The starting design is a 72-residue, three-helix minibinder that lies with its first two helices against the target, Golgi-associated plant pathogenesis-related protein 1. All structures and outcomes here are computed predictions, untested by experiment.

Target sequence: MGKSASKQFAEEVLRCHNDYRKKHQAPPLKLSSKLRTEATRYAESLASTRILKHSVESSRGSCGENLAWASYDQSGKDVADRWYDEVKHYNFDRPGFSSSTGHFTAMVWKSSKKLGVGKATASDGSSFVVASERTALARDTLA

Starting design: NYREELDKKYETYSLKFRALIAKYYKDPRKAADLFNSLSSKYLMSENEEELRKELKEFIEIYKKVKKELLSQ

The two are predicted to dock like this:
Amino acid sequence: MGKSASKQFAEEVLRCHNDYRKKHQAPPLKLSSKLRTEATRYAESLASTRILKHSVESSRGSCGENLAWASYDQSGKDVADRWYDEVKHYNFDRPGFSSSTGHFTAMVWKSSKKLGVGKATASDGSSFVVASERTALARDTLA
Amino acid sequence: NYREELDKKYETYSLKFRALIAKYYKDPRKAADLFNSLSSKYLMSENEEELRKELKEFIEIYKKVKKELLSQ
């Protein structure tokens, strides 16, 4: 299951993102093969250390980045549903980012246009997933 | 640097938490949901006050879960 499985996983995550985005009137995302390659490399780095942490690029606020860990292999639907479930805590009367709903807001952020998704398995069988949601223009992520 | 100090503590408890739930937690999906929720709140914090608050909650929940699982 080489690159074809990696692309299939990314496509599943994309479909879930776009289904959820439709519920929130956000335009659909499109996959970027460059972002998928980057997300996969980062997921491999996380699997090597087994520590969830955001990338330097995400920490600079230039993109949305959703991370996931599980002791088992995660499907694209599993991770997307987990990220979206934060909607239960979202206050629509006070829109914007918060750390408790950060996955949800990254998924449905209206100005995002591209998605990259990668997954890696650590030596203990656990899996690490990285999804990057990006705008077309970097200036939109400048704080 | 407070971020480096807090991140090292997060990393320590992150490994402890995952080891605990991998060994004793019955439902691995619910375990992943719990861990990812706590981890993301820390990782997405934007300032020192939020980082300290979320790390404290992470550790408190780890200790509570550890007590419950080891008492079964």

On binder helix 1, Y10 and R18 hydrogen-bond to the backbone of the target loop at L52 and R50, while E11 and L15 rest on target I51. Binder R18, I21 and F35 gather around target W69, on a strand. Helix 2 runs across that strand, forms salt bridges with target D78 and R82, and reaches a patch around target F97 and H103.

Each step mutates the reference, meaning the best design so far. Target residues are marked as such; all others belong to the binder.

Problem: What follows from R to Q at position 18, R to Y at position 29 and S to L at position 39?

Solution: Predicted affinity falls sharply. The variant has no reliable placement on the target. It gives up the charge that pairs R29 with target D78 and adds bulk where S39 grazes target L52, but no single mutation can be blamed.

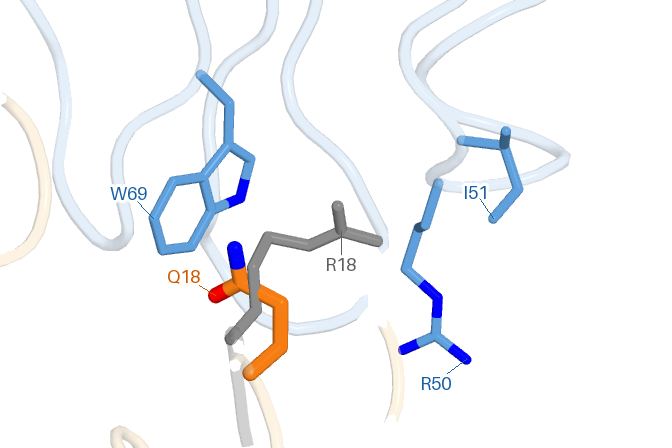
R to Q at position 18, overlaid on the earlier pose near target R50, I51 and W69, with the old side chain gray, the new one orange and target residues blue. Here and below, any dashes link polar atoms that lie close in one sampled model; only those that persist from model to model count as bonds in the text.

Problem: How does N to Y at position 36 fare alongside S to L at position 39?

Solution: The pair ranks far worse. N36 normally hydrogen-bonds to the backbone of target W69 and leans on target R82. The variant cannot be positioned with confidence, perhaps because two larger side chains hold helix 2 away from the strand.

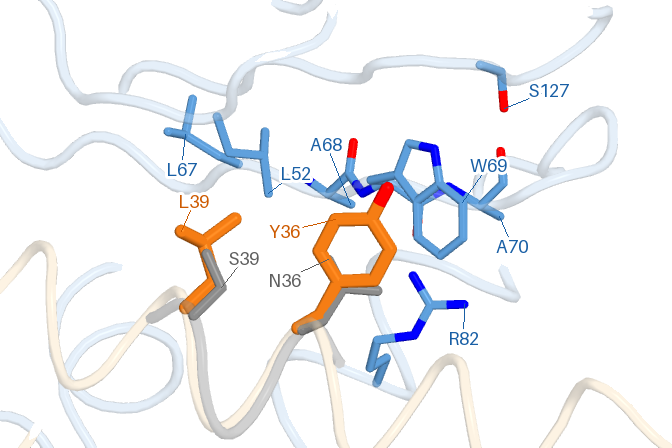
N to Y at position 36 and S to L at position 39, overlaid on the earlier pose near target L52, W69 and R82.

Problem: What does L to P at position 43 do?

Solution: The modelled interface deteriorates greatly. Leucine touches target L52 and K53, whereas proline keeps only the latter. The binder shifts, I21 leaves target W69, and M44 loses target S99 and G102. Proline lacks the backbone NH that a helix uses for hydrogen bonding, so it probably distorts helix 2.

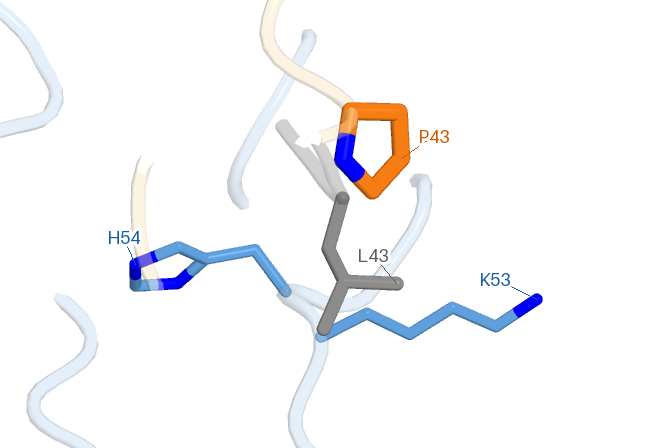
L to P at position 43 near target K53 and H54, with the old binder overlaid on the new pose.

Problem: What is the effect of S to G at position 40?

Solution: Predicted affinity rises, and this variant becomes the reference. Serine only brushes target E86, S99 and H103, and glycine still brushes the last two. No new contact explains the gain, though removing the side chain may ease a close approach.

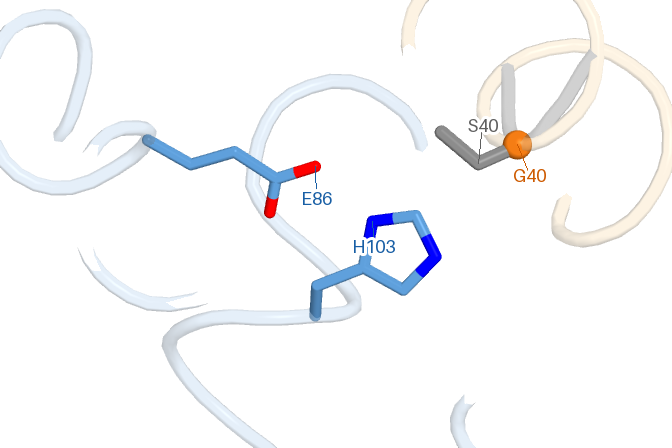
S to G at position 40 beside target E86 and H103.

Problem: How do M to Y at position 44 and E to I at position 46 compare with the reference?

Solution: The variant is inferior by the score. Tyrosine keeps methionine's contacts with target F97, S99, G102 and H103, reaches target H54, and hydrogen-bonds to target N66 and the backbone of target E65. Loop residue 46 still meets target F97. The richer contacts do not account for the loss.

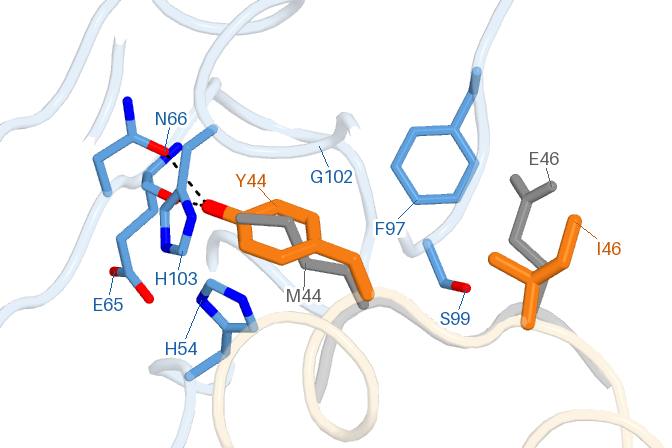
M to Y at position 44 and E to I at position 46, with target H54, E65, N66, F97 and H103.

Problem: What comes of E to L at position 11, L to M at position 51 and E to N at position 54?

Solution: The modelled interface improves, and all three mutations are carried forward. Leucine plausibly suits the nonpolar target I51 better than glutamate does, although L15 loses that contact and R18 stops packing against target R50. On helix 3, residue 51 stays off the target and residue 54 only skims target S99. Their separate contributions are unknown.

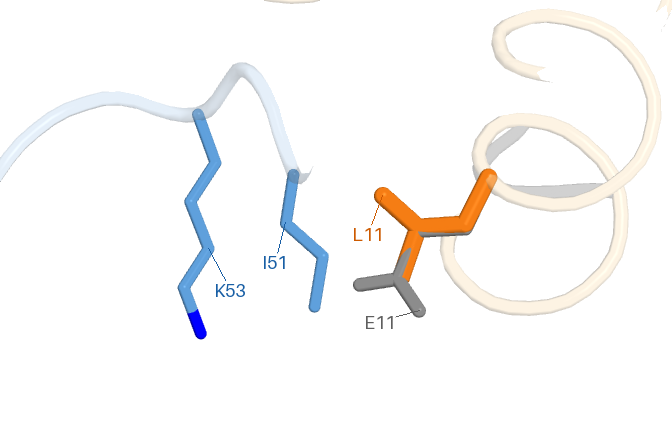
E to L at position 11 near target I51 and K53.

Problem: What happens with I to Y at position 21?

Solution: Predicted affinity decreases. Isoleucine sits against target W69, while tyrosine finds no lasting contact. The larger ring apparently cannot use the space that the compact, branched side chain fills.

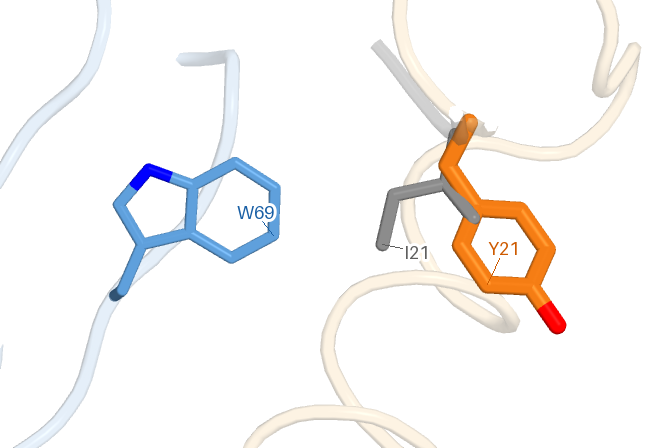
I to Y at position 21 beside target W69.

Problem: Where do I to G at position 21 and P to L at position 28 leave the design?

Solution: It ranks far worse. No dependable complex emerges. Glycine removes the side chain that meets target W69, and leucine replaces the proline ring lying on target Y72. Either change could undermine the fit against these aromatic residues.

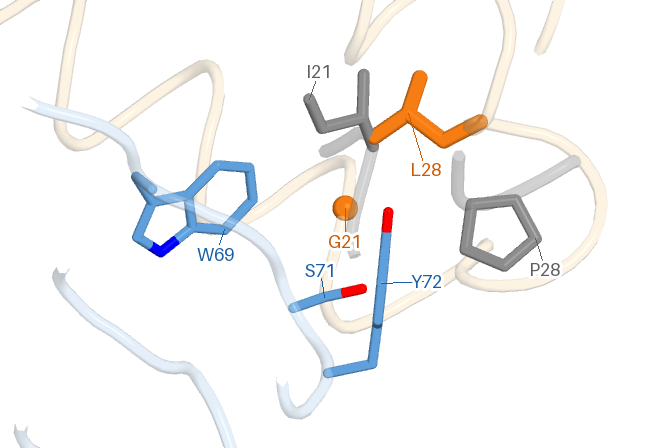
P to L at position 28 and I to G at position 21, overlaid on the earlier pose near target W69, S71 and Y72.

Problem: What results from R to E at position 18, F to Y at position 35 and S to N at position 39?

Solution: There is a large fall in predicted affinity. The binder's placement becomes uncertain. In the reference, F35 lies against target L52 and W69, with R18 and S39 at the same patch. Burying a hydroxyl or carboxylate there could be costly, but this step isolates neither.

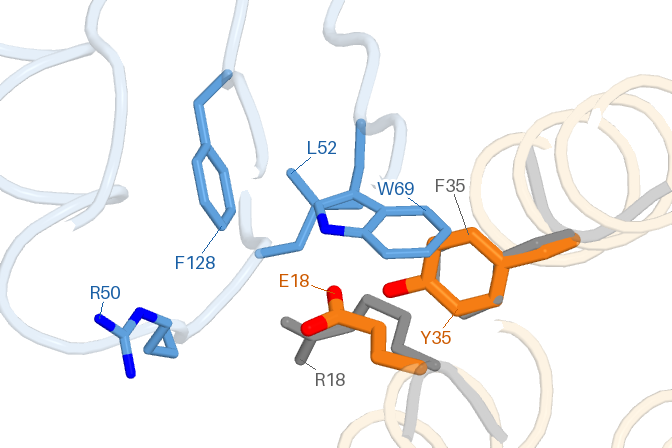
R to E at position 18 and F to Y at position 35, overlaid on the earlier pose near target R50, L52 and W69.

Problem: How does the design respond to D to T at position 33, N to D at position 36 and E to D at position 46?

Solution: Its modelled interface deteriorates severely. T33 touches target R82 without the former salt bridge, and the shorter D46 loses target F97. D36 keeps the hydrogen bond to the backbone of target W69 and forms its own salt bridge with target R82, which evidently does not rescue the combination.

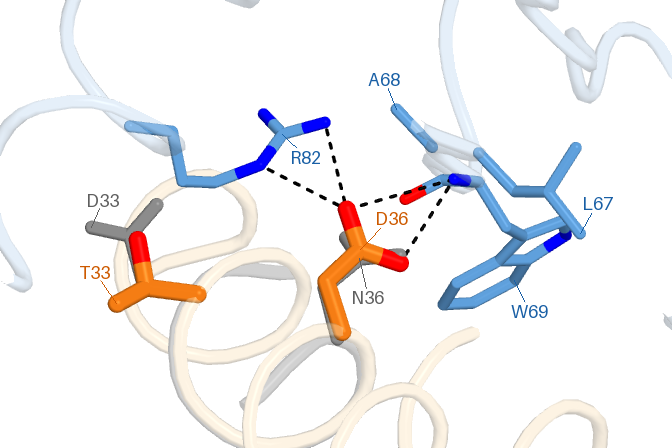
N to D at position 36 and D to T at position 33 near target A68, W69 and R82.

Problem: What does R to V at position 18 change?

Solution: Predicted affinity is about the same, so the reference stays. Valine loses the hydrogen bond to the backbone of target R50 but still touches target W69, and L15 regains target I51. That bond seems dispensable when the nearby packing holds.

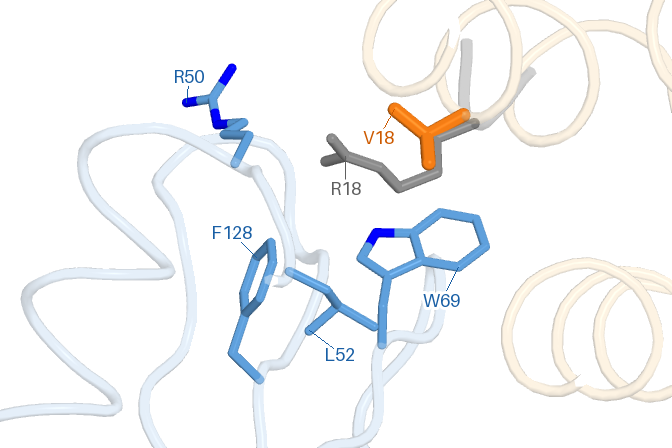
R to V at position 18 near target R50, L52 and W69.

Problem: What about R to W at position 18, A to D at position 32 and N to R at position 36?

Solution: This variant is far inferior by the score. It settles into no convincing pose. Possible causes include a charge where the small A32 meets target A70, a positive side chain at 36 beside target R82, and extra bulk by target W69.

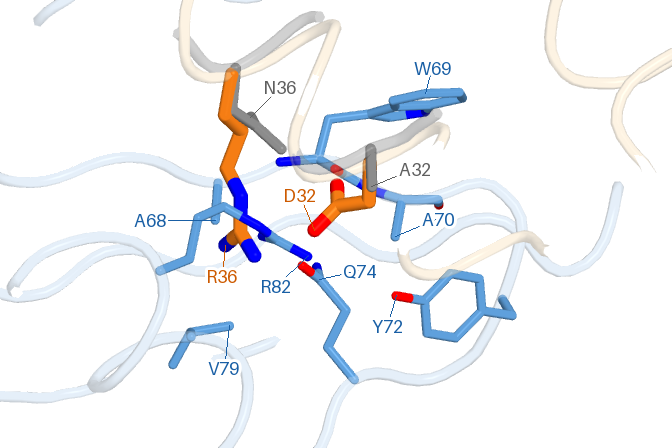
N to R at position 36 and A to D at position 32, overlaid on the earlier pose near target W69, A70 and R82.

Problem: How do G to T at position 40 and M to N at position 44 perform?

Solution: Predicted affinity decreases steeply. T40 hydrogen-bonds to target H103 and N44 to target H54, but residue 44 loses target G102 and H103, and F35 loses target L52. The new polar bonds appear a poor exchange for that packing.

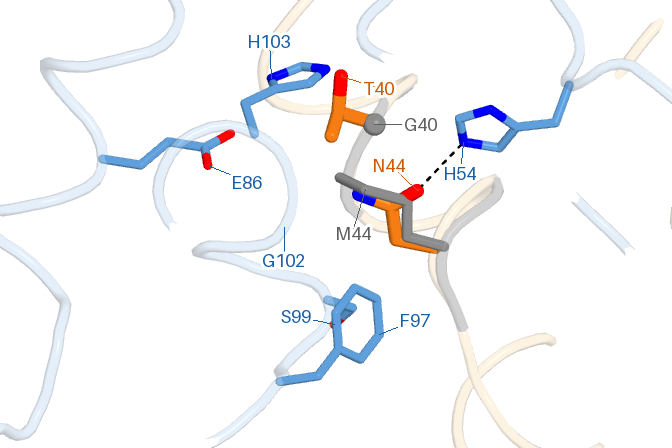
M to N at position 44 and G to T at position 40 near target H54, F97 and H103.

Problem: What does N to D at position 36 do alone?

Solution: It ranks far worse. No trustworthy pose remains. Asparagine can donate a hydrogen bond to a backbone carbonyl, whereas the similarly shaped aspartate cannot and is costlier to bury. This suggests that the strand at target W69 favors a neutral amide, despite the positive target R82 nearby.

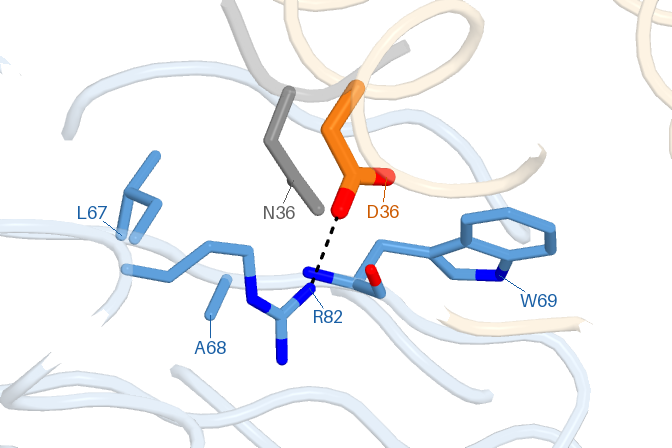
N to D at position 36 beside target L67, A68, W69 and R82.

Problem: What follows from L to Y at position 11 with R to Q at position 18?

Solution: Predicted affinity increases, and both mutations enter the reference. Y11 still covers target I51, and Q18 keeps arginine's contacts with target W69 and the backbone of target R50. L15 regains target I51 as F35 loses target L52. A broader ring or less positive charge near target R50 may help. Q18 alone now seems an unlikely explanation for the first step.

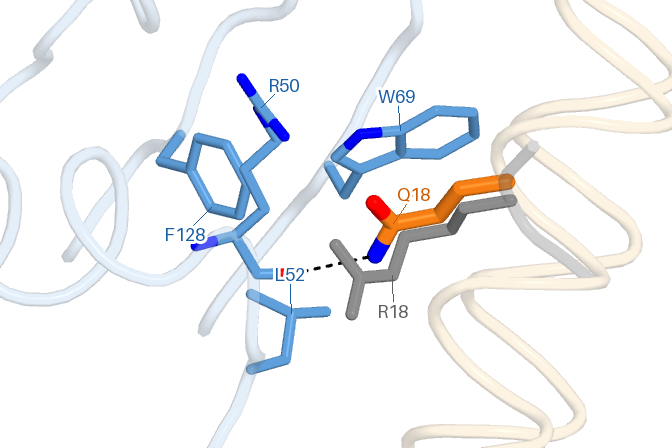
R to Q at position 18 near target R50, L52 and W69.

Problem: How does G to H at position 40 fare?

Solution: The modelled interface deteriorates. Histidine presses on target H103 and hydrogen-bonds to it, but M44 loses that residue, K41 leaves target S100, and E50 loses its hydrogen bond to target S99. Bulk here probably displaces the neighbors, consistent with the serine and threonine variants.

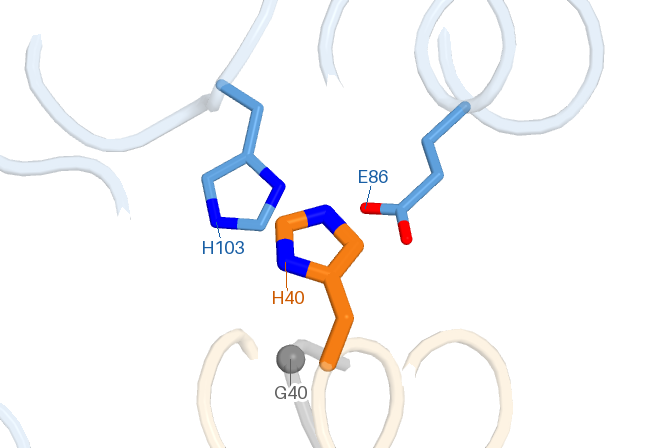
G to H at position 40 beside target E86 and H103.

Problem: What happens when N to D at position 36 accompanies K to S at position 41?

Solution: Predicted affinity falls a long way. The model cannot seat the variant reliably. Serine may miss the contact K41 makes with target S100, but D36 alone causes a large loss in an earlier reference and could explain this one.

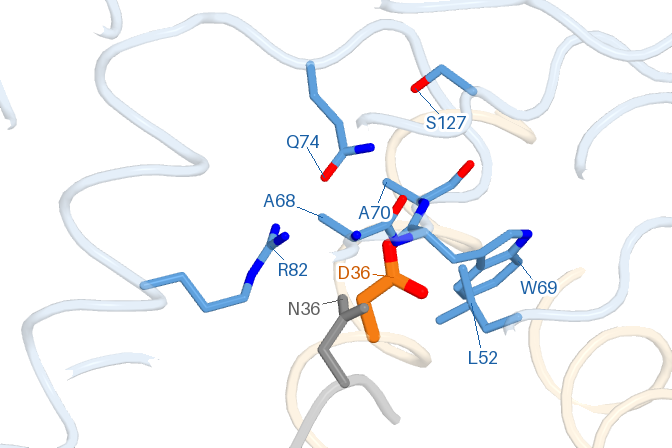
N to D at position 36, overlaid on the earlier pose near target A68, W69 and R82.

Problem: What comes of M to Y at position 44 with E to S at position 50?

Solution: The variant ranks about level, and the reference is kept. Tyrosine again adds contacts with target H54, E65 and N66, while N54 takes over from E50 in hydrogen-bonding to target S99. The ring is tolerated here without a clear advantage.

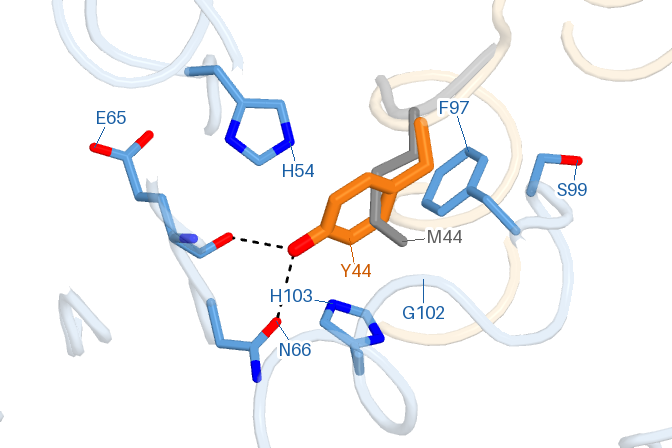
M to Y at position 44 among target H54, E65, N66, F97 and H103.

Problem: What is the effect of P to M at position 28?

Solution: The design ranks far worse. Its position on the target is no longer well defined. Proline rests on target Y72 at the start of helix 2, where its rigid ring may both fit the aromatic surface and set the helix geometry.

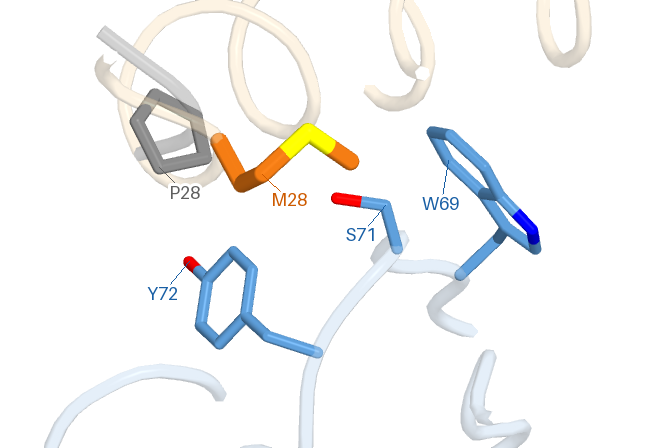
P to M at position 28, overlaid on the earlier pose near target W69, S71 and Y72.

The best design overall carries Y11, Q18, G40, M51 and N54. It ranks far better than the start and has a confidently predicted interface.

Final sequence: NYREELDKKYYTYSLKFQALIAKYYKDPRKAADLFNSLSGKYLMSENEEEMRKNLKEFIEIYKKVKKELLSQ

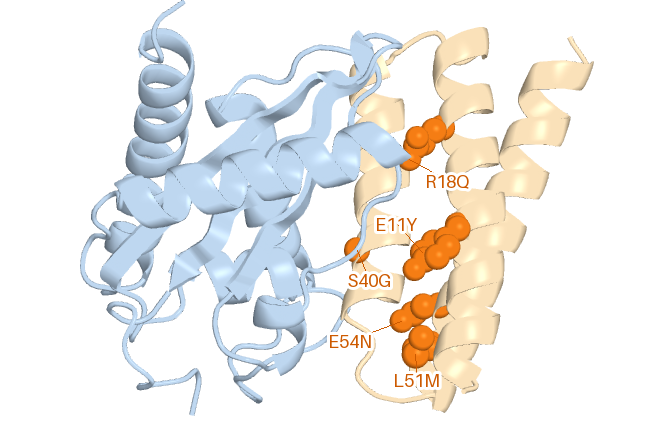
The whole final complex, with the target pale blue, the binder pale orange and side chains that differ from the start as orange spheres.

The predictions favor a binder that fits closely around target W69 and its strand. Single mutations give the clearest guidance: keep the neutral amide of N36 at the strand's backbone, compact nonpolar I21 on target W69, P28 on target Y72, and glycine at position 40 near target H103. Position 43 favors leucine over proline against target L52 and K53.

Combined mutations suggest, less firmly, leucine or tyrosine at position 11 against target I51, a small A32, a nonpolar F35, and a large side chain such as M44 between target F97 and H103. They are also consistent with keeping R29 and D33 paired with target D78 and R82. Position 18 accepts arginine, valine or glutamine, all of which touch target W69. The predictions disfavor aspartate at 36, tyrosine at 21 and bulk at 40, and an added hydrogen bond is no assurance of a better rank, especially when it costs neighboring packing.